Mutating a minibinder against a bacterial acyl-CoA thioesterase

The target is a bacterial acyl-CoA thioesterase: MSPPRFPRSAPATHDPPHGGPGAIIERGTVHLPLLPNIVELRVRYAETDQMGVVYHANYLVWCEVGRTEFIRSLGSSYASLEREGVMLAVSDATLRFHAPARYDDAIVIETTIKNVRSRSIVFGYEIFRQDAEARKRLVTARTALIALDSAGRPRSMPTSLLDLFRGRE

The starting binder is: MKKDYYLIITFKLKKKGKELSSEVIKIKGDSPDGKLKLLDFKFEVKVMKKMEKKFKDPDEVTIRFEE

Backbone model:
């Protein structure tokens, strides 16, 4: 799907593609969805039980890693949002477990934005074990987060943040 | 009107569409403004770890908070 861009010549080592997957515009201009954010890590002993199998609960932690890094890749961060009086709290999570991870597995976490509303955002996650040239799907997940002020009351996200999440910056 | 403020979190473990377990946790807050600050991700992880010791091999987990 992603038709990656390949810049012309050097030094185009990181030139981003001009566009994502080819969307056809039927009426007006349509912004393409943001590409997944990718995090790579290795399973650590602390994340596994006595048999070397990753706790089911640890996948929640990997979801947090994924969405935290996604927000950072957009030029923001949980820490900077909190300094601005915006907290994102998980209000809903669903995880589906397809296969286990084990100590020292190479893990890939792909995080995407599924839905953005004025006071909420839904992230999707796909978690794989990376083998030499192939991947094995381990977990799929979604989390819904609510934007809160410092007093814990629901609030609208700043327009600038909404624009980042919607790919409009 | 009400003097106790609770954050209520429901954890459900499932396998093949059937519920294996459901845990409802009530966390008491000091005020209505403070209860959502009690959303503690570390606590949610801890609860899931405790539940998975008792129930082998779920294929789905859901976590929902509610008033």
């Amino acid at each position: 799907m992603s038709p990656p861009r390949f810049p012309r010549s050097a030094p185009a080592t990181h030139d981003p593609p001009h566009g994502g997957p080819g969307a056809i515009i039927e009426r007006g201009t349509v912004h393409l969805p943001l590409l997944p954010n990718i995090v790579e890590l290795r399973v650590r002993y602390a994340e596994t039980d006595q048999m070397g199998v990753v706790y089911h609960a640890n996948y929640l932690v990997w979801c947090e890693v994924g969405r935290t890094e996604f927000i950072r890749s957009l030029g923001s961060s949980y820490a900077s949002l909190e300094r601005e009086g915006v907290m994102l709290a998980v209000s809903d999570a669903t995880l589906r477990f397809h296969a286990p991870a084990r100590y020292d597995d190479a893990i890939v976490i792909e995080t995407t934005i599924k839905n953005v509303r004025s006071r909420s955002i839904v992230f999707g996650y796909e978690i794989f074990r990376q083998d030499a040239e192939a991947r094995k799907r381990l977990v799929t997940a979604r989390t819904a987060l609510i934007a809160l002020d410092s007093a814990g009351r629901p609030r609208s996200m700043p327009t600038s943040l909404l624009d980042l999440f919607r790919g409009r910056e | 009107m009400k003097k106790d403020y609770y954050l209520i979190i429901t954890f459900k473990l499932k396998k093949k569409g059937k519920e294996l377990s459901s845990e409802v946790i009530k966390i008491k807050g000091d005020s209505p403004d403070g209860k959502l600050k009690l959303l503690d991700f570390k606590f949610e992880v801890k609860v899931m770890k405790k539940m998975e010791k008792k129930f082998k091999d779920p294929d789905e987990v859901t976590i929902r908070f509610e008033e």

All structures and effects described here are computed, and none has been measured in an experiment.

The first mutant combines p.Leu39Tyr and p.Ile63Leu in the starting binder, our initial template. Leu39, in the first helix, touches the target's Ala89, while Ile63, in the third strand, packs against target Leu60 and Ala93. Following these mutations, the complex is predicted to be less stable. Tyr39 also reaches target Leu148, but Leu63 loses its packing and keeps only a backbone hydrogen bond to Ala93. Leucine's different branching may fit poorly, though either mutation could be responsible.

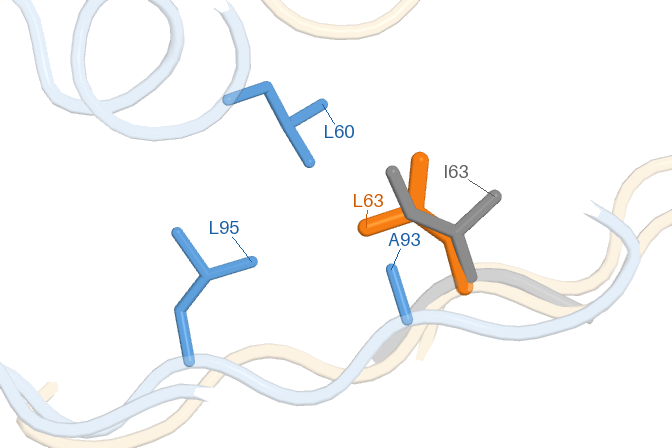
Position 63 in p.Ile63Leu, with the old side chain in gray, the new one in orange, and target Leu60, Ala93 and Leu95 in blue. The close-ups each come from a single predicted structure, whose polar contacts are dashed; the text goes by what most predictions agree on, which may be fewer bonds.

Next, p.Lys49Met changes a residue in the second helix that rests on the target's Tyr55 and Ala57. The computed verdict is that it destabilizes binding. Methionine touches the same residues, so the contacts don't explain the loss.

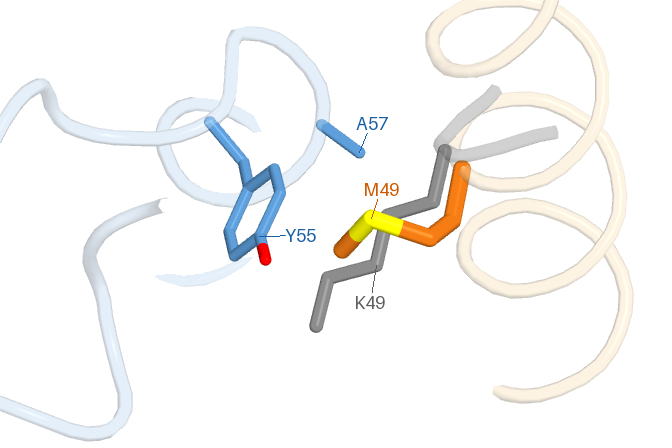
p.Lys49Met beside target Tyr55 and Ala57.

Another mutant pairs p.Met48Gln with p.Asp59His. Met48, in the second helix, lies against target His56, Ala57 and Leu60, and Asp59, in the third strand, hydrogen-bonds backbone to backbone with target Phe97. Against the template, this is predicted to be a far poorer binder. No reliable bound structure emerges. Burying a polar amide in place of methionine could be costly, but the histidine may also contribute.

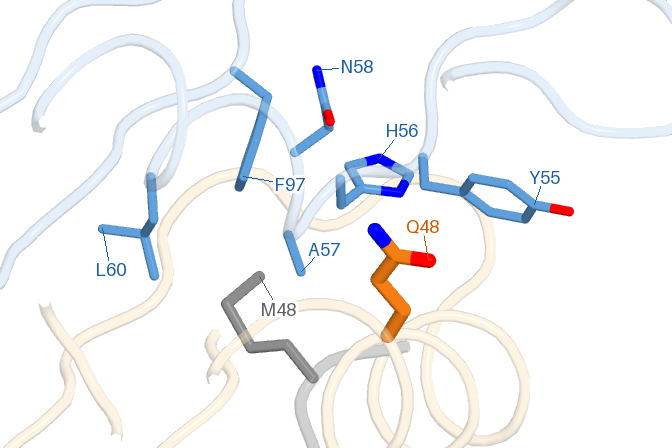
p.Met48Gln with nearby target residues including His56, Ala57 and Leu60.

In the third strand, p.Glu60Lys replaces a glutamate that forms a salt bridge with the target's Arg96. According to the prediction, this mutant binds far worse than the template. Lysine settles against target Thr94 and the bridge is gone. Putting a positive charge where arginine had a negative partner is the likely cause.

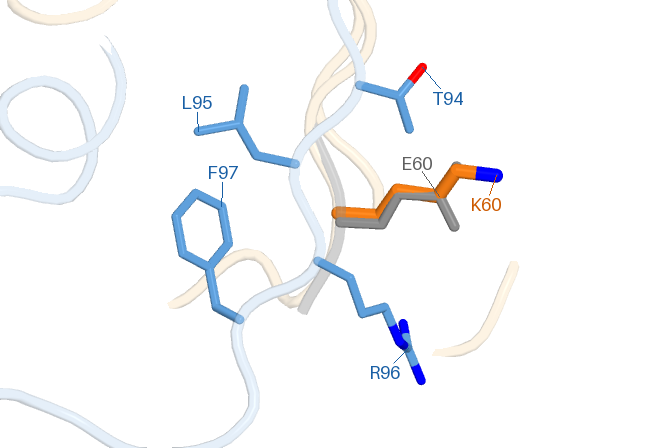
p.Glu60Lys opposite target Thr94, Leu95, Arg96 and Phe97.

The mutations p.Phe41Gln and p.Glu44Leu both fall in the second helix. Phe41 covers target Leu60, Val61 and Glu64, while Glu44 only grazes target Val90. Predicted binding remains comparable, and the template is retained. Gln41 keeps the Glu64 contact and hydrogen-bonds to the Leu60 backbone, and Leu44 packs against Val90. Gains and losses may cancel.

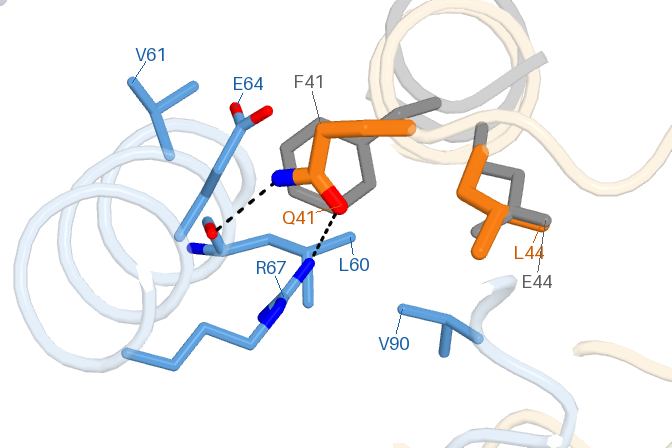
p.Phe41Gln and p.Glu44Leu among target Leu60, Val61, Glu64, Arg67 and Val90.

With p.Met48Trp and p.Glu60Gln, the changes fall on the methionine lying against target His56, Ala57 and Leu60 and on the partner of target Arg96. The takeaway from the model is that binding deteriorates. Tryptophan extends to target Leu95 and Phe97, but binder Val45, Thr62 and Ile63 lose packing, perhaps crowded by the ring. Gln60 trades the salt bridge for a hydrogen bond, which may also cost something.

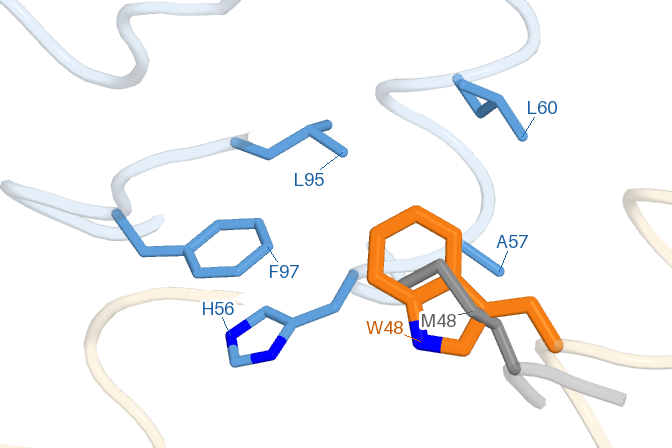
p.Met48Trp with target His56, Ala57, Leu60, Leu95 and Phe97.

Now p.Glu52Tyr comes with p.Thr62Phe. Glu52, in the second helix, touches target Tyr55 and hydrogen-bonds to the His56 side chain and the backbone of His56 and Ala57. Thr62, in the third strand, sits on target Thr94. Following these mutations, the modelled complex is much less stable. Tyr52 still bonds to His56 and reaches Phe97 but loses the backbone bonds, while Phe62 shifts to target Asp92. A carboxylate is well suited to accepting hydrogen bonds from backbone amides, so its loss is a plausible cause.

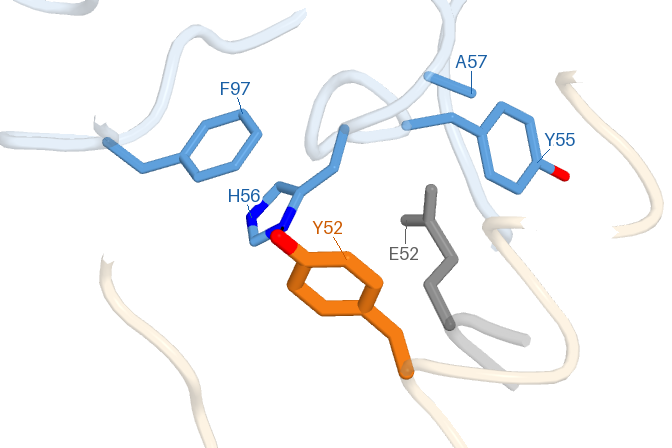
p.Glu52Tyr near target Tyr55, His56, Ala57 and Phe97.

The pair p.Glu60Gly and p.Val61Leu alters the partner of target Arg96 and its strand neighbor, which bonds to the target's Leu95 backbone and touches Phe97. The predicted verdict is strongly destabilizing. Gly60 makes almost no contact, Leu61 adds packing on Leu95, and the binder shifts on the target. Glycine removes the salt bridge and tends to weaken strands, though the bulkier leucine could also drive the shift.

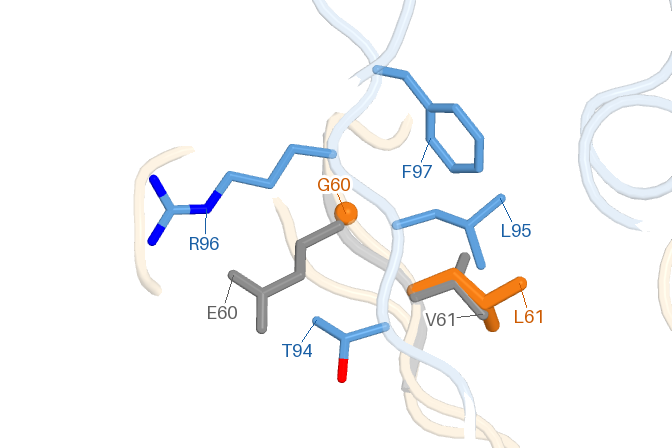
p.Val61Leu and p.Glu60Gly along target Thr94, Leu95, Arg96 and Phe97.

The next mutant carries p.Leu39Ile, at the contact with target Ala89, and p.Val61Ala, at the contact with target Leu95 and Phe97. Against the template, it is predicted to be a better binder, and it becomes the new template. Ile39 has no consistent target contact here, while Ala61 keeps both the backbone bond and the Phe97 packing. A smaller side chain may let the strands sit together more comfortably, but neither mutation is tested alone.

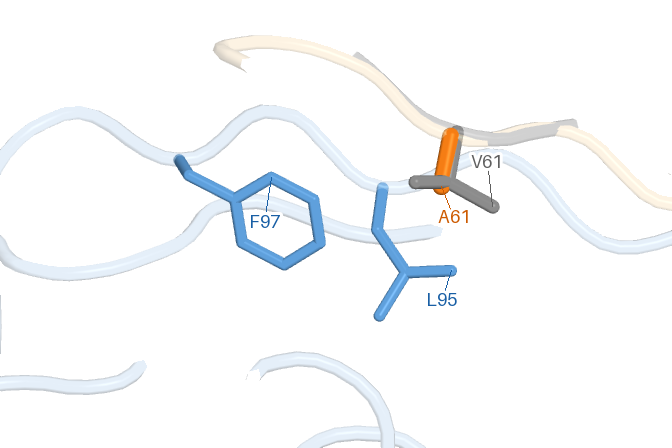
p.Val61Ala facing target Leu95 and Phe97.

Then come p.Leu36Val and p.Glu52Val. Leu36, in the first helix, touches target Leu148, and Glu52 holds its hydrogen bonds to target His56 and Ala57. According to the prediction, this mutant binds far worse than the template. Val36 loses steady contact, and Val52 merely leans on His56. As with tyrosine at 52, the missing backbone bonds probably matter, although a second mutation again clouds the picture.

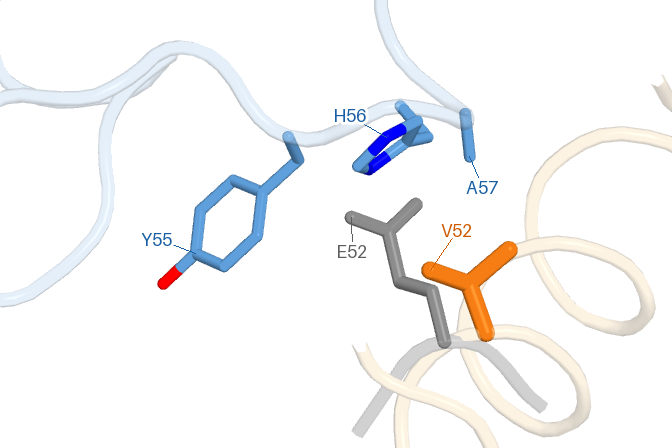
p.Glu52Val beside target Tyr55, His56 and Ala57.

On its own, p.Glu44Gln neutralizes a side chain that brushes target Leu60 and Val90. Predicted binding improves, and the mutation joins the template. Gln44 still only skims Val90, and elsewhere binder Lys49 gains contact with target Ala57 while several other contacts disappear. The contacts offer no clear explanation, but a neutral amide may be easier than a charge to place beside these hydrophobic residues.

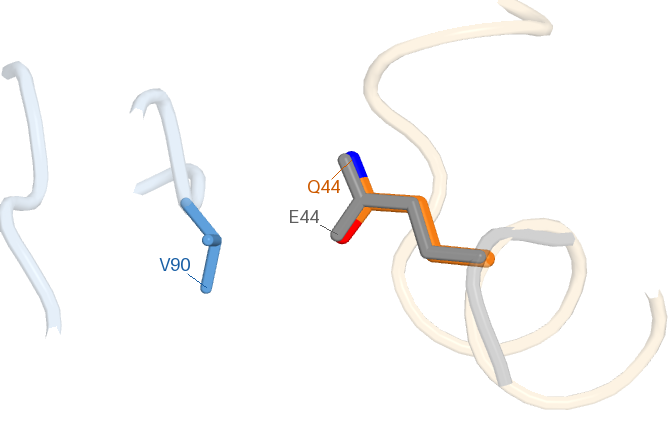
p.Glu44Gln next to target Val90.

In the second helix, p.Val47Ile enlarges a residue with no consistent target contact. The takeaway from the model is that binding holds steady, so the template stays. Isoleucine also sits clear of the target, which probably explains the indifference. Binder Arg64 loses its salt bridge to target Asp92 without apparent cost.

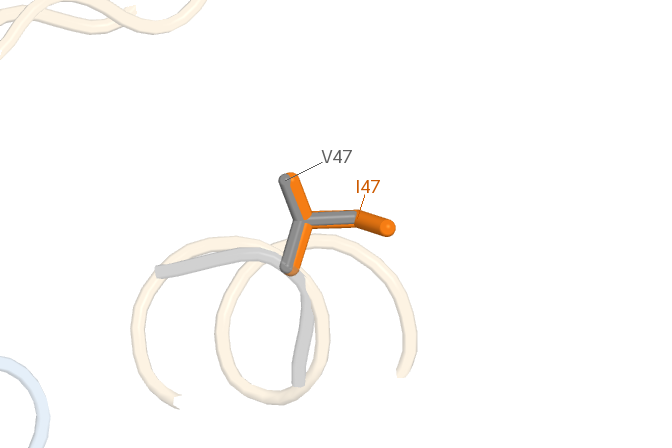
p.Val47Ile, with no target residue close enough to be drawn.

A further mutant joins p.Glu60Lys and p.Ile63Leu. Glu60 touches target Thr94 and pairs with Arg96, while Ile63 packs against target Leu60 and Ala93. Following these mutations, the complex is predicted to be much less stable. Lys60 puts its positive charge close to Arg96, and Leu63 again keeps only its backbone bond. The charge reversal, damaging by itself earlier, could account for the result.

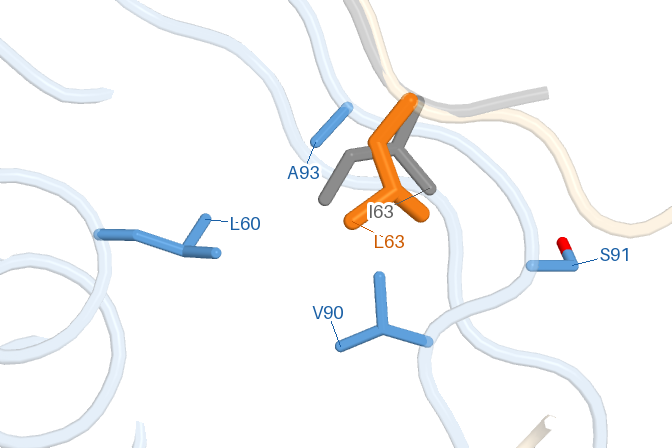
p.Ile63Leu near target Leu60, Val90, Ser91 and Ala93.

The mutations p.Lys14Ile and p.Asp57Asn affect a first-strand residue with no regular target contact and a loop residue that grazes target His56. The computed verdict is stabilizing, and both enter the template. Neither gains a contact, but hydrogen bonds appear from binder Lys35, Gln44 and Phe65 to the target backbone at Gly152, Val90 and Ser91, respectively, while binder Arg64 loses some contacts. The benefit may be indirect, and it cannot be assigned to either mutation.

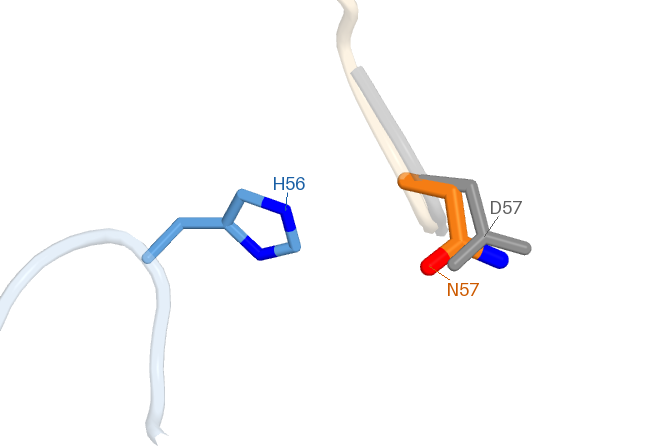
p.Asp57Asn beside target His56.

Next, p.Asn57Leu and p.Glu60Phe replace that loop residue near target His56 and the glutamate paired with target Arg96. Against the template, this is predicted to be a far poorer binder. The model finds no dependable binding arrangement. Losing the salt bridge fits the earlier results at 60, though leucine may also disturb the loop.

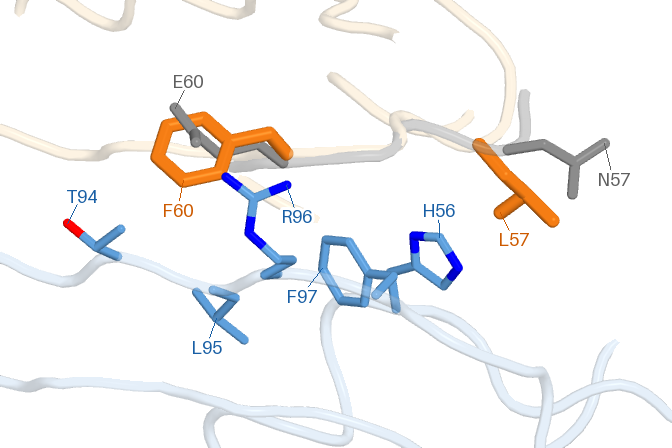
p.Glu60Phe and p.Asn57Leu with target His56, Thr94, Leu95, Arg96 and Phe97.

The single mutation p.Gln44Leu replaces the amide now bonded to the target's Val90 backbone. According to the prediction, this mutant binds far worse than the template. Leucine packs against Val90 but cannot make that bond, and binder Lys35, Ile39 and Lys49 lose contacts while others form. Leu44 was tolerated earlier alongside Gln41, but it then replaced a glutamate with no such bond to lose, which may explain the difference.

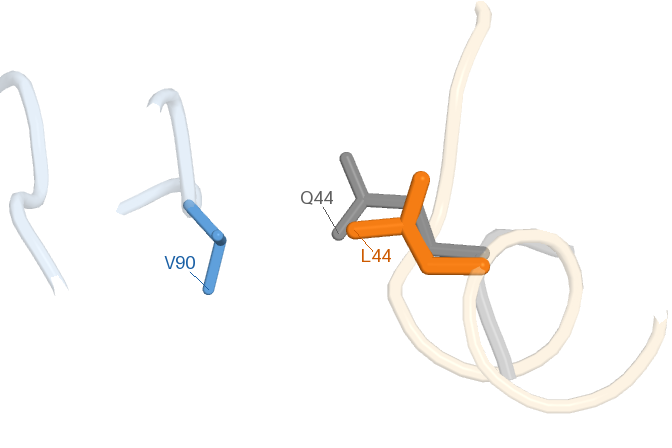
p.Gln44Leu against target Val90.

Another mutant combines p.Ile39Thr and p.Val45Trp. Ile39 now rests on target Ala89, and Val45, in the second helix, packs against target Leu60 and Val61. Predicted binding deteriorates sharply. Thr39 keeps its contact, but Trp45 trades Leu60 for Ala57, and binder Phe41 loses touch with target Val90. Tryptophan may be too bulky here, although threonine's polarity could contribute.

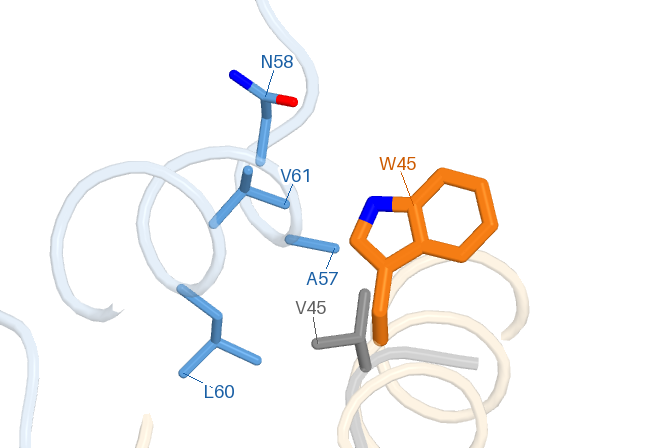
p.Val45Trp among target Ala57, Asn58, Leu60 and Val61.

The best design carries p.Lys14Ile, p.Leu39Ile, p.Glu44Gln, p.Asp57Asn and p.Val61Ala. It is predicted to bind far better than the starting binder, with a confidently modelled interface.

Its sequence is: MKKDYYLIITFKLIKKGKELSSEVIKIKGDSPDGKLKLIDFKFQVKVMKKMEKKFKNPDEATIRFEE

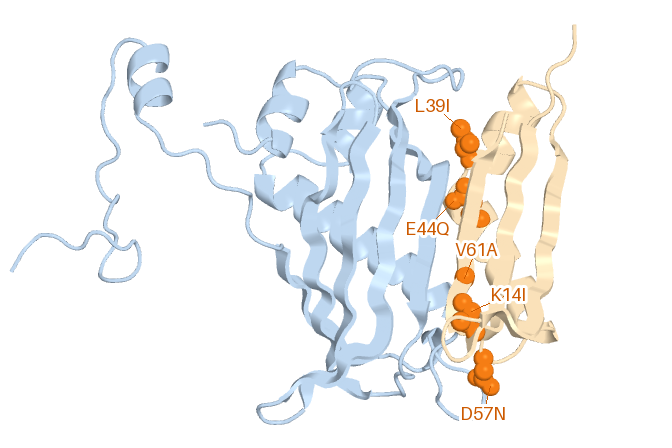
The final complex, with the target in pale blue, the binder in pale orange and the side chains that differ from the start as orange spheres.

For this target, the predictions favor a binder that lays a strand along target Ser91 to Phe97 and a helix over target His56 to Glu64. On the binder's strand, the clearest preference is for glutamate at 60, opposite target Arg96. Alanine at 61 and isoleucine at 63 also appear to suit, though the evidence comes from paired mutations. On the binder's helix, the models favor glutamate at 52 for the backbone of target His56 and Ala57, glutamine at 44 for the Val90 backbone, and lysine over methionine at 49. Val45 and Met48 supply moderately sized hydrophobic packing, with Phe41 alongside, apparently more replaceable.

The predictions argue against a positive charge facing target Arg96 and against trading the hydrogen bonds at binder positions 44 and 52 for hydrophobic contact. Large aromatics at 45, 48, 52, 60 or 62 appear only in double mutants predicted to bind worse, even when the ring touches more of the target.